# Mutating a nanobody against a Tenacibaculum SMI1/KNR4 family protein

The target, an SMI1/KNR4 family protein from Tenacibaculum: MEWKFKKNSLDNSQIKLIEQELSVKLPIEFVALIKQNNGARPSKNSYDLKNEKGKFFDSLIDYSFEEKNNVVAVYKRLKTDSVNKMIPFGEDGFGNYICFNYVNEENPNVVFYDHEINEVIEMTNSFNEFLDLLY

The starting nanobody: QVQLVESGGGLVRTGGSLRLSCAASGSISEYYITKWYRQAPGLQREWIATISSLIKSDYASSVEGRFTGSRENEETVYLYLNNLEPEDTAVYYCEVTDLRTVETYWGQGTQVTVSS

The predicted pose of the binder on its target:
């Protein structure tokens, strides 16, 4: 997997502040990726979901706060009936998001948030499994 | 340059209430965490509250249930002090950490005095 068009890099201090602000522990593999590839686009940008083939994954969400459409701004806009905390990490460019879904503060699964109908669709059990979906 | 101004301190009787404010000015981003500390004479500074823009605020056990923080706008955070007791007498400080720059700023403090 190659990552292009990255935004500002992140360090451990900023990651720690984000985890405190969101009150979650981000997946170790995701943290390792975004420190150098924040806001980047993957070379493999297609995935299948339910009956839809070849859905588009545009980019990682900005965690540096340089962009208006950053992790906090997106988190505030998510509207769901779920009691689980959902932290956005990816977007499709059409207003939908791919999120970490937390039953507790650690070890989230990955879900798709459909903004048209405000529904959440389970995708994978981990961030690395989500990356393996991309083709 | 960011400047923090605490205000709202004063003299109050036991059982009274005060509202402290922490106002940020300058080039702070809209994404910041505010913490409140206090320092009584001869004691170490103690953390008492963390006010987030997104999630439930967190409090030290010594003030939980009596103190409540709120964020009124992007520039001002309040701390409501209720059922004050003489041991709450201290200088109260706010600390602001900007999530974008990771810079931390302190105010100069506001005195709270609780009389019998």
């Amino acid at each position: 997997m190659e990552w292009k068009f990255k935004k500002n890099s992140l360090d451990n201090s900023q990651i720690k502040l984000i985890e405190q602000e969101l009150s979650v522990k981000l997946p170790i593999e995701f943290v390792a990726l975004i420190k150098q590839n924040n806001g980047a686009r993957p070379s493999k940008n297609s995935y299948d979901l339910k009956n839809e083939k070849g859905k588009f994954f545009d980019s990682l969400i900005d965690y540096s706060f340089e962009e208006k459409n950053n992790v906090v701004a997106v988190y505030k806009r998510l509207k769901t009936d779920s009691v689980n905390k959902m932290i956005p990490f990816g977007e499709d460019g059409f207003g939908n998001y791919i999120c970490f879904n937390y039953v507790n503060e650690e070890n989230p699964n990955v879900v798709f948030y459909d903004h048209e109908i405000n529904e959440v669709i389970e995708m994978t059990n981990s961030f690395n499994e989500f990356l393996d979906l991309l083709y | 340059q960011v400047q923090l101004v605490e205000s709202g301190g004063g003299l109050v009787r036991t059982g009274g209430s005060l509202r402290l404010s922490c106002a940020a000015s300058g080039s702070i981003s809209e994404y910041y965490i505010t913490k409140w500390y206090r320092q009584a004479p001869g004691l170490q500074r103690e953390w008492i509250a963390t006010i987030s823009s997104l999630i439930k605020s967190d409090y030290a056990s010594s003030v939980e249930g009596r103190f409540t923080g709120s964020r009124e706008n992007e520039e001002t955070v309040y701390l409501y002090l209720n059922n004050l007791e003489p041991e709450d007498t201290a200088v109260y400080y706010c600390e602001v950490t900007d999530l974008r720059t990771v810079e931390t700023y302190w105010g100069q403090g506001t005195q709270v005095t609780v009389s019998s």

The site was largely helical, formed by target residues Ser13 to Ser23 and a second stretch around Phe65, Val72 and Tyr75. The nanobody's CDR3 lay against target Gln14, Leu17 and Phe65, while Tyr31 of CDR1 reached Phe65, Asn70 and Val72. All three CDRs met at target Glu21, which accepted hydrogen bonds from the CDR2 serines.

Numbering is sequential along each chain and follows no antibody scheme. All structures and binding changes here were computed from modelled interfaces, and none was measured. Each step mutated the parent sequence, meaning the best design up to that point.

## Step 1: Ser52Arg and Ile55Val

In CDR2, Ser52 hydrogen-bonded to target Glu21, and Ile55 rested against target Ser23. Mutating them to arginine and valine gave a predicted gain, and both were carried forward.

Arg52 lay along Glu21 and bonded to the backbone of target Gln20, while Val55 met target Leu22. Binder Ile33, Ser53 and Leu54 lost contacts with Glu21. Arginine's reach to the backbone may have outweighed those losses, though the valine could also have contributed.

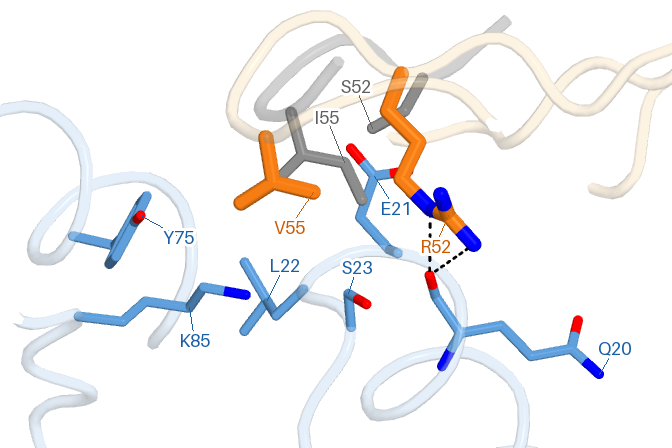
Ser52Arg and Ile55Val near target Gln20 to Ser23, with old side chains gray, new ones orange and target residues blue. The close-ups each come from a single predicted structure, whose polar contacts are dashed; some don't hold up in repeat predictions, and the text doesn't count them.

## Step 2: Tyr31Trp and Val102Leu

Tyr31 in CDR1 touched target Phe65, Asn70 and Val72 and hydrogen-bonded to Asn70. Val102 in CDR3 covered target Ser13, Gln14 and Leu17. Enlarging both caused a large predicted loss.

The variant could not be placed reliably, leaving no new contacts to read. Tryptophan lacks tyrosine's hydroxyl and leucine projects farther than valine, so either might have spoiled a close fit.

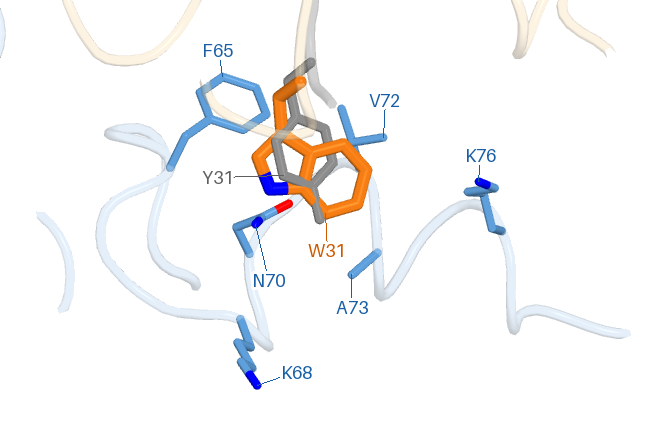
Tyr31Trp beside target Phe65, Asn70 and Val72.

## Step 3: Lys35Ala and Val102His

Binder Lys35, which only grazed target Gln20, became alanine, and binder Val102, against target Ser13, Gln14 and Leu17, became histidine. Predicted binding fell steeply, so the parent sequence stood.

No trustworthy complex emerged. A polar ring may have suited the Leu17 surface poorly, or removing the lysine may have unsettled the nanobody's binding face.

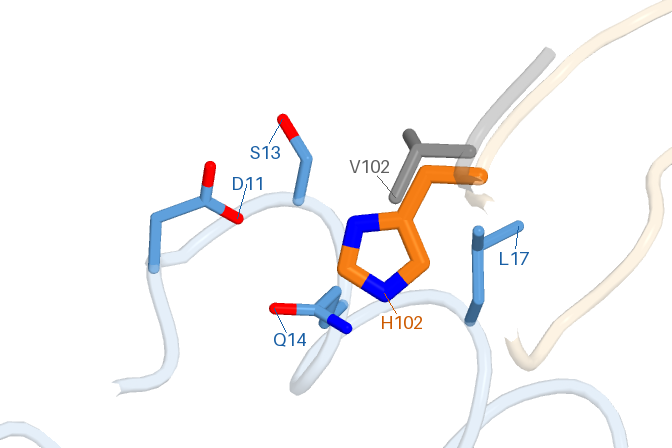
Val102His laid onto the parent's pose, near target Ser13, Gln14 and Leu17.

## Step 4: Leu99Val and Arg100Phe

In CDR3, Leu99 sat among target Leu17, Glu21 and Phe65, and Arg100 leaned on Phe65. With valine and phenylalanine in their places, the predicted loss was large.

The binding geometry was uncertain. Valine may have been too short to span those target residues, although the exchange of a flexible, charged side chain for an aromatic ring could equally have been responsible.

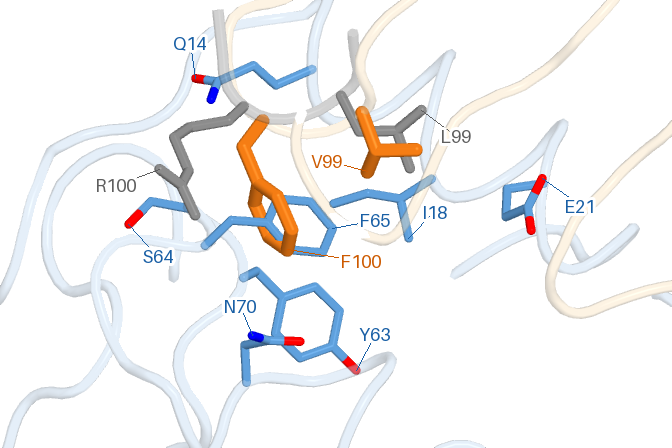
Leu99Val and Arg100Phe superimposed on the parent's pose, with target Gln14, Glu21 and Phe65.

## Step 5: Thr50Leu and Ser57Ala

Neither Thr50 nor Ser57 of CDR2 had a persistent contact with the target. Changing them to leucine and alanine produced a large predicted gain, and both joined the parent sequence.

The new side chains made no steady contact either. Elsewhere, binder Ile33 settled against target Leu17 and Glu21, binder Ser53 recovered its hydrogen bond to Glu21, and binder Tyr31 lost its packing with target Asn70. The benefit was probably indirect, perhaps through less polar residues changing how CDR2 sat, and could not be assigned to either mutation alone.

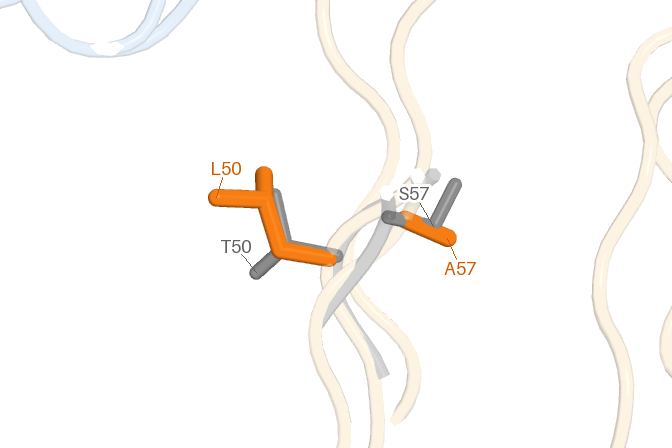
Thr50Leu and Ser57Ala, with no target residue near enough to be drawn.

## Step 6: Arg52Ser and Val55Ile

Binder Arg52 held the target's Gln20 backbone and lay along Glu21, while binder Val55 touched target Leu22 and Ser23. Returning both to their starting residues brought a large predicted loss.

Ser52 still touched Glu21 but made no bond to Gln20, and Ile55 had no lasting contact. Binder Ser53 and Leu54 picked up contacts, but Ile33 left target Leu17, and binder Lys56 came close to target Lys85. The missing bond and the neighboring positive charges were both plausible costs.

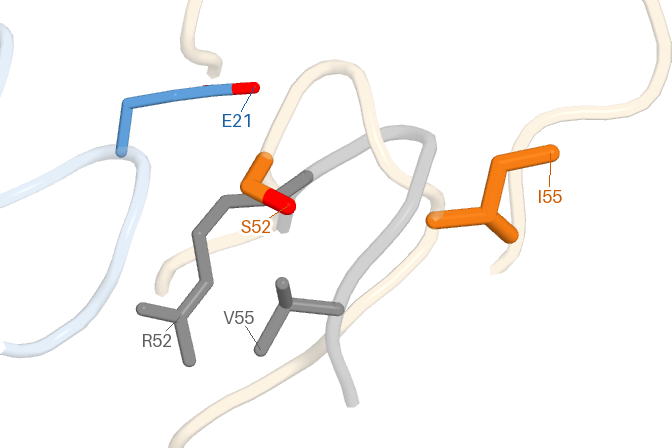
Arg52Ser and Val55Ile near target Glu21, with the parent laid onto the variant's pose.

## Step 7: Ser53His

Binder Ser53, whose hydroxyl bonded to target Glu21, became histidine. This mutation alone led to a large predicted loss.

His53 packed against target Glu21 and Val72 and bonded to Glu21 through a backbone contact, and binder Tyr31 and Leu54 also gained contacts. The side-chain hydrogen bond was gone, however. A small hydroxyl placed beside the carboxylate was apparently worth more than the added packing.

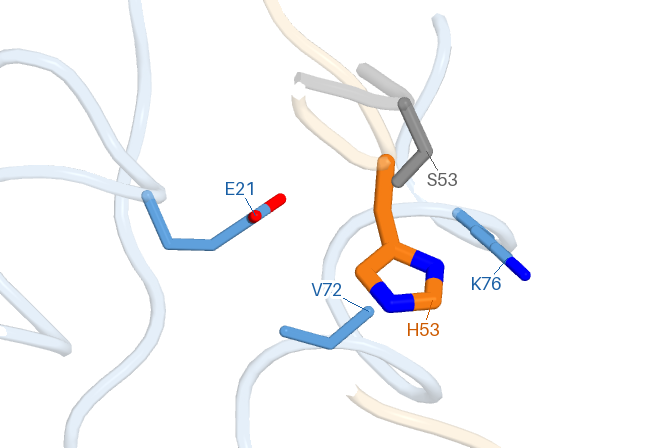
Ser53His with target Glu21, Val72 and Lys76.

## Step 8: Arg52Leu and Leu99Arg

Leucine replaced binder Arg52, the partner of target Gln20 and Glu21, and arginine replaced binder Leu99, which lay among target Leu17, Glu21 and Phe65. The exchange was rejected with a large predicted loss.

No dependable pose was obtained. Leucine's side chain cannot donate the bond to Gln20, and Arg99 would have brought charge onto a partly hydrophobic surface, so both mutations were suspect.

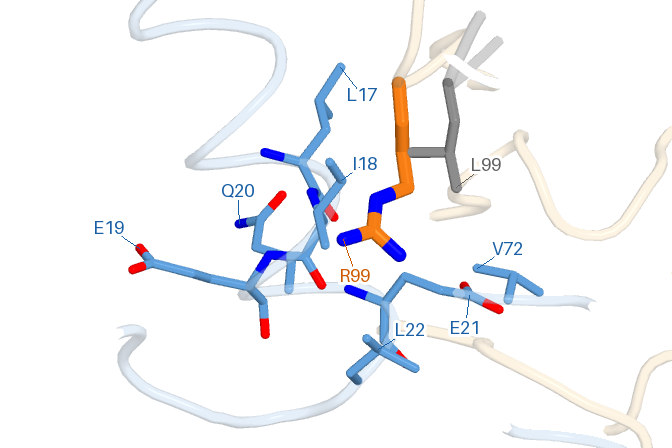
Leu99Arg placed on the parent's pose, among target Leu17, Ile18, Glu21 and Val72.

## Step 9: Asp98His

Asp98 in CDR3 made only glancing contact with target Leu17. Histidine there resulted in a large predicted loss.

His98 was just as marginal to the interface. Binder Tyr31 and Leu54 gained packing with target Asn70 and Val72, respectively, and binder Val55 left target Ser23. These shifts did not explain the result; the aspartate may have helped to shape CDR3.

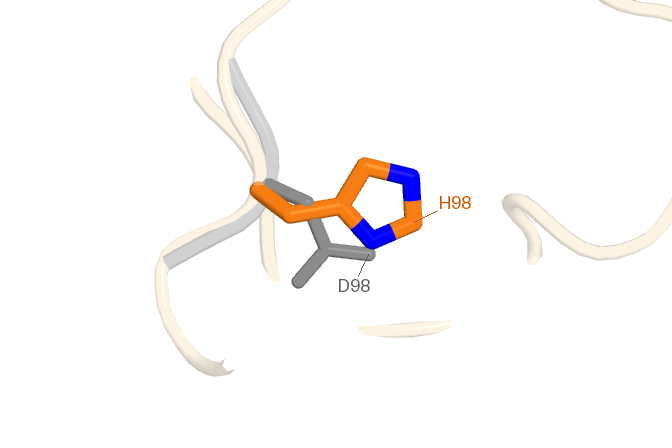
Asp98His, with no target residue close enough to appear.

## Step 10: Arg52Gly and Arg100Lys

Binder Arg52, on target Gln20 and Glu21, became glycine, and binder Arg100, on target Phe65, became lysine. A large predicted loss followed, leaving the parent sequence unchanged.

Lys100 still met Phe65, but Gly52 scarcely reached Glu21, and binder Val55 came away from target Leu22 and Ser23. New contacts from binder Tyr31, Leu50 and Ser53 did not compensate. Position 52 seemed the likelier cause, though this pair did not isolate it.

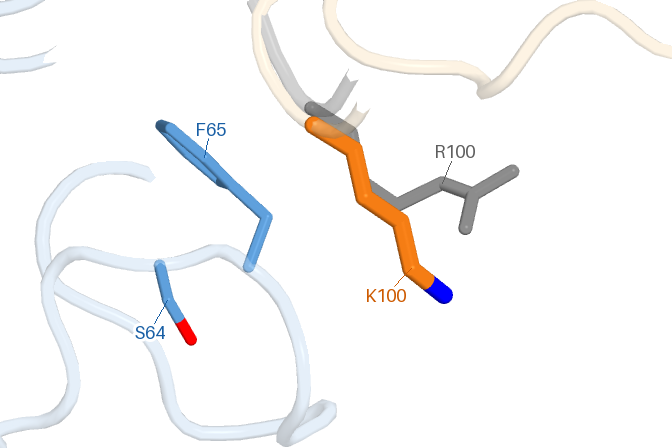
Arg100Lys beside target Ser64 and Phe65.

## Step 11: Leu54Ser

Leu54 in CDR2 lay against target Tyr75 and Lys76. Serine in its place yielded a predicted gain and was kept.

Ser54 hydrogen-bonded to target Glu21, formed backbone-mediated bonds with target Glu21 and Lys79, and packed against Glu21 and Tyr75. Neighboring Ser53 added bonds to Glu21 and Lys76, while binder Val55 lost target Ser23. This charged patch probably favored a small polar residue that let the loop approach closely enough to form a hydrogen-bond network.

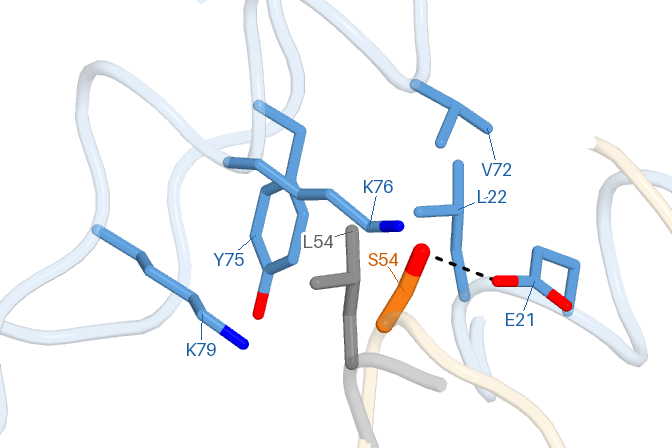
Leu54Ser among target Glu21, Tyr75, Lys76 and Lys79.

## Step 12: Leu99Ile and Arg100Gly

Binder Leu99 contacted target Leu17, Glu21 and Phe65 and had a backbone hydrogen bond to Gln14, while binder Arg100 rested on Phe65. Isoleucine and glycine left predicted binding essentially unchanged, and the parent sequence was retained.

Ile99 preserved the leucine's contacts. Gly100 gave up Phe65 but made a backbone bond to Gln14, and binder Ser54 lost its bond to target Lys79. The arginine side chain thus appeared dispensable, at least alongside isoleucine.

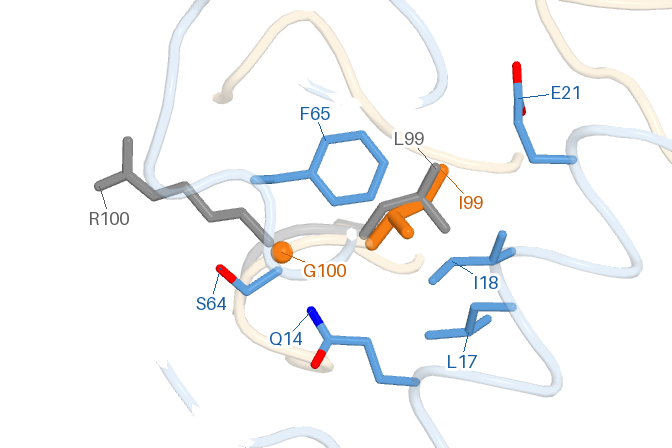
Leu99Ile and Arg100Gly near target Gln14, Leu17, Glu21 and Phe65.

## Step 13: Tyr32Met and Arg52Tyr

Tyr32 in CDR1, which brushed target Glu21, became methionine, and binder Arg52, bonded to the target's Gln20 backbone, became tyrosine. Together they incurred a large predicted loss.

The nanobody had no convincing placement. A rigid ring at 52 may have been unable to follow arginine's path, and Tyr32 may have been supporting its own loop.

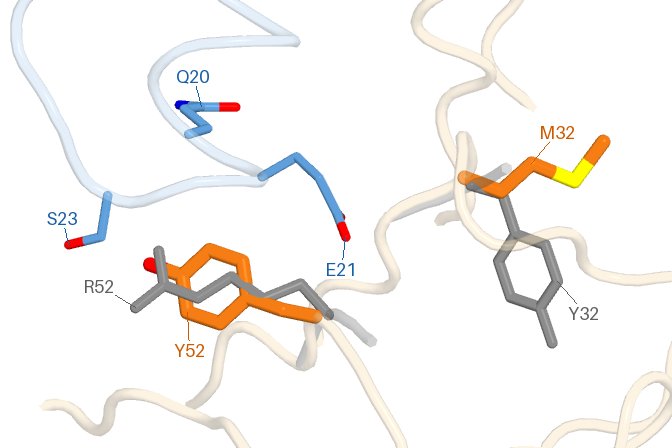
Tyr32Met and Arg52Tyr overlaid on the parent's pose, with target Gln20, Glu21 and Ser23.

## Step 14: Ser54Asn and Leu99Lys

Binder Ser54 bonded to target Glu21 and Lys79 and touched Tyr75, while binder Leu99 covered target Leu17, Glu21 and Phe65. Substituting asparagine and lysine lowered predicted binding sharply.

Without a reliable structure, the cause remained open. Asparagine may have crowded the serine's network, and lysine, like arginine earlier, would have put a charge beside Leu17 and Phe65.

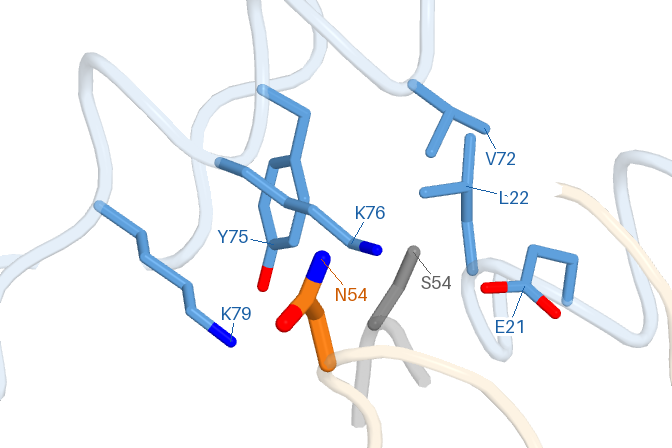
Ser54Asn set onto the parent's pose, near target Glu21, Tyr75 and Lys79.

## Step 15: Arg52Phe

Binder Arg52, lying along target Glu21 and bonded to the Gln20 backbone, was changed to phenylalanine. The predicted loss was large, and arginine stayed.

No pose could be assigned with confidence, but this mutation isolated position 52. As with serine, leucine, glycine and tyrosine, the likely shortfall was the lack of a long, positively charged hydrogen-bond donor beside the acidic Glu21.

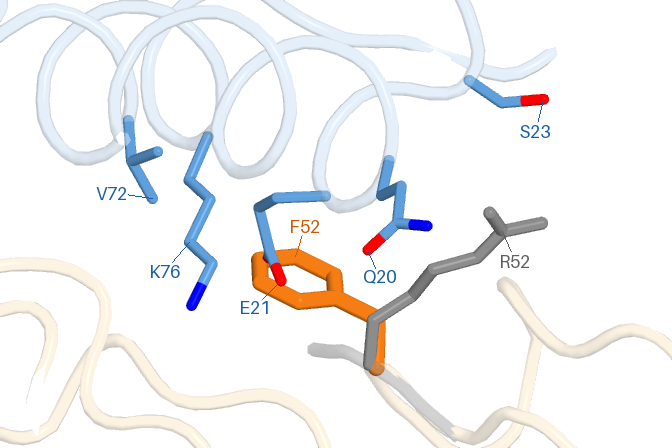
Arg52Phe laid onto the parent's pose, beside target Gln20, Glu21 and Ser23.

## The design with Thr50Leu, Ser52Arg, Leu54Ser, Ile55Val and Ser57Ala

The best design was the one from step 11: QVQLVESGGGLVRTGGSLRLSCAASGSISEYYITKWYRQAPGLQREWIALIRSSVKADYASSVEGRFTGSRENEETVYLYLNNLEPEDTAVYYCEVTDLRTVETYWGQGTQVTVSS

It combined the mutations of steps 1, 5 and 11, had a confidently modelled interface, and showed a large predicted gain over the start.

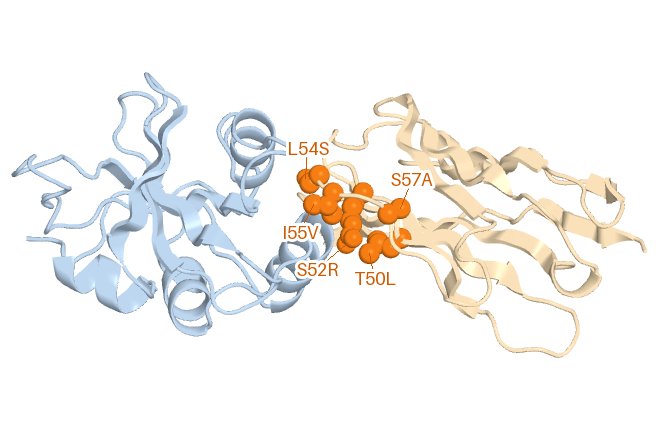
The whole final complex, with the target pale blue, the binder pale orange and the side chains that differ from the start as orange spheres.

## What this target wants from a binder

The predictions favored a polar CDR2 gathered around target Glu21: arginine at binder position 52 to reach the target's Gln20 backbone, and serines at 53 and 54 to bond with the carboxylate and nearby lysines. Binder Val55 covered target Leu22 and Tyr75, while binder Leu50 and Ala57 were favored as a pair, probably for indirect support.

Around target Leu17 and Phe65, the favored surface was mostly hydrophobic, supplied by binder Tyr31, Ile33, Thr97, Val102 and a leucine at 99. Isoleucine at 99 was tolerated together with glycine at 100.

The clearest mutations to avoid were phenylalanine at binder position 52 and histidine at 53 or 98. Every other replacement of Arg52, a positive or shorter residue at 99, and larger residues at 31 or 102 also accompanied large predicted losses, though they were tested only in pairs. Across the series, the predictions favored well-placed hydrogen bonds near target Glu21 over added bulk.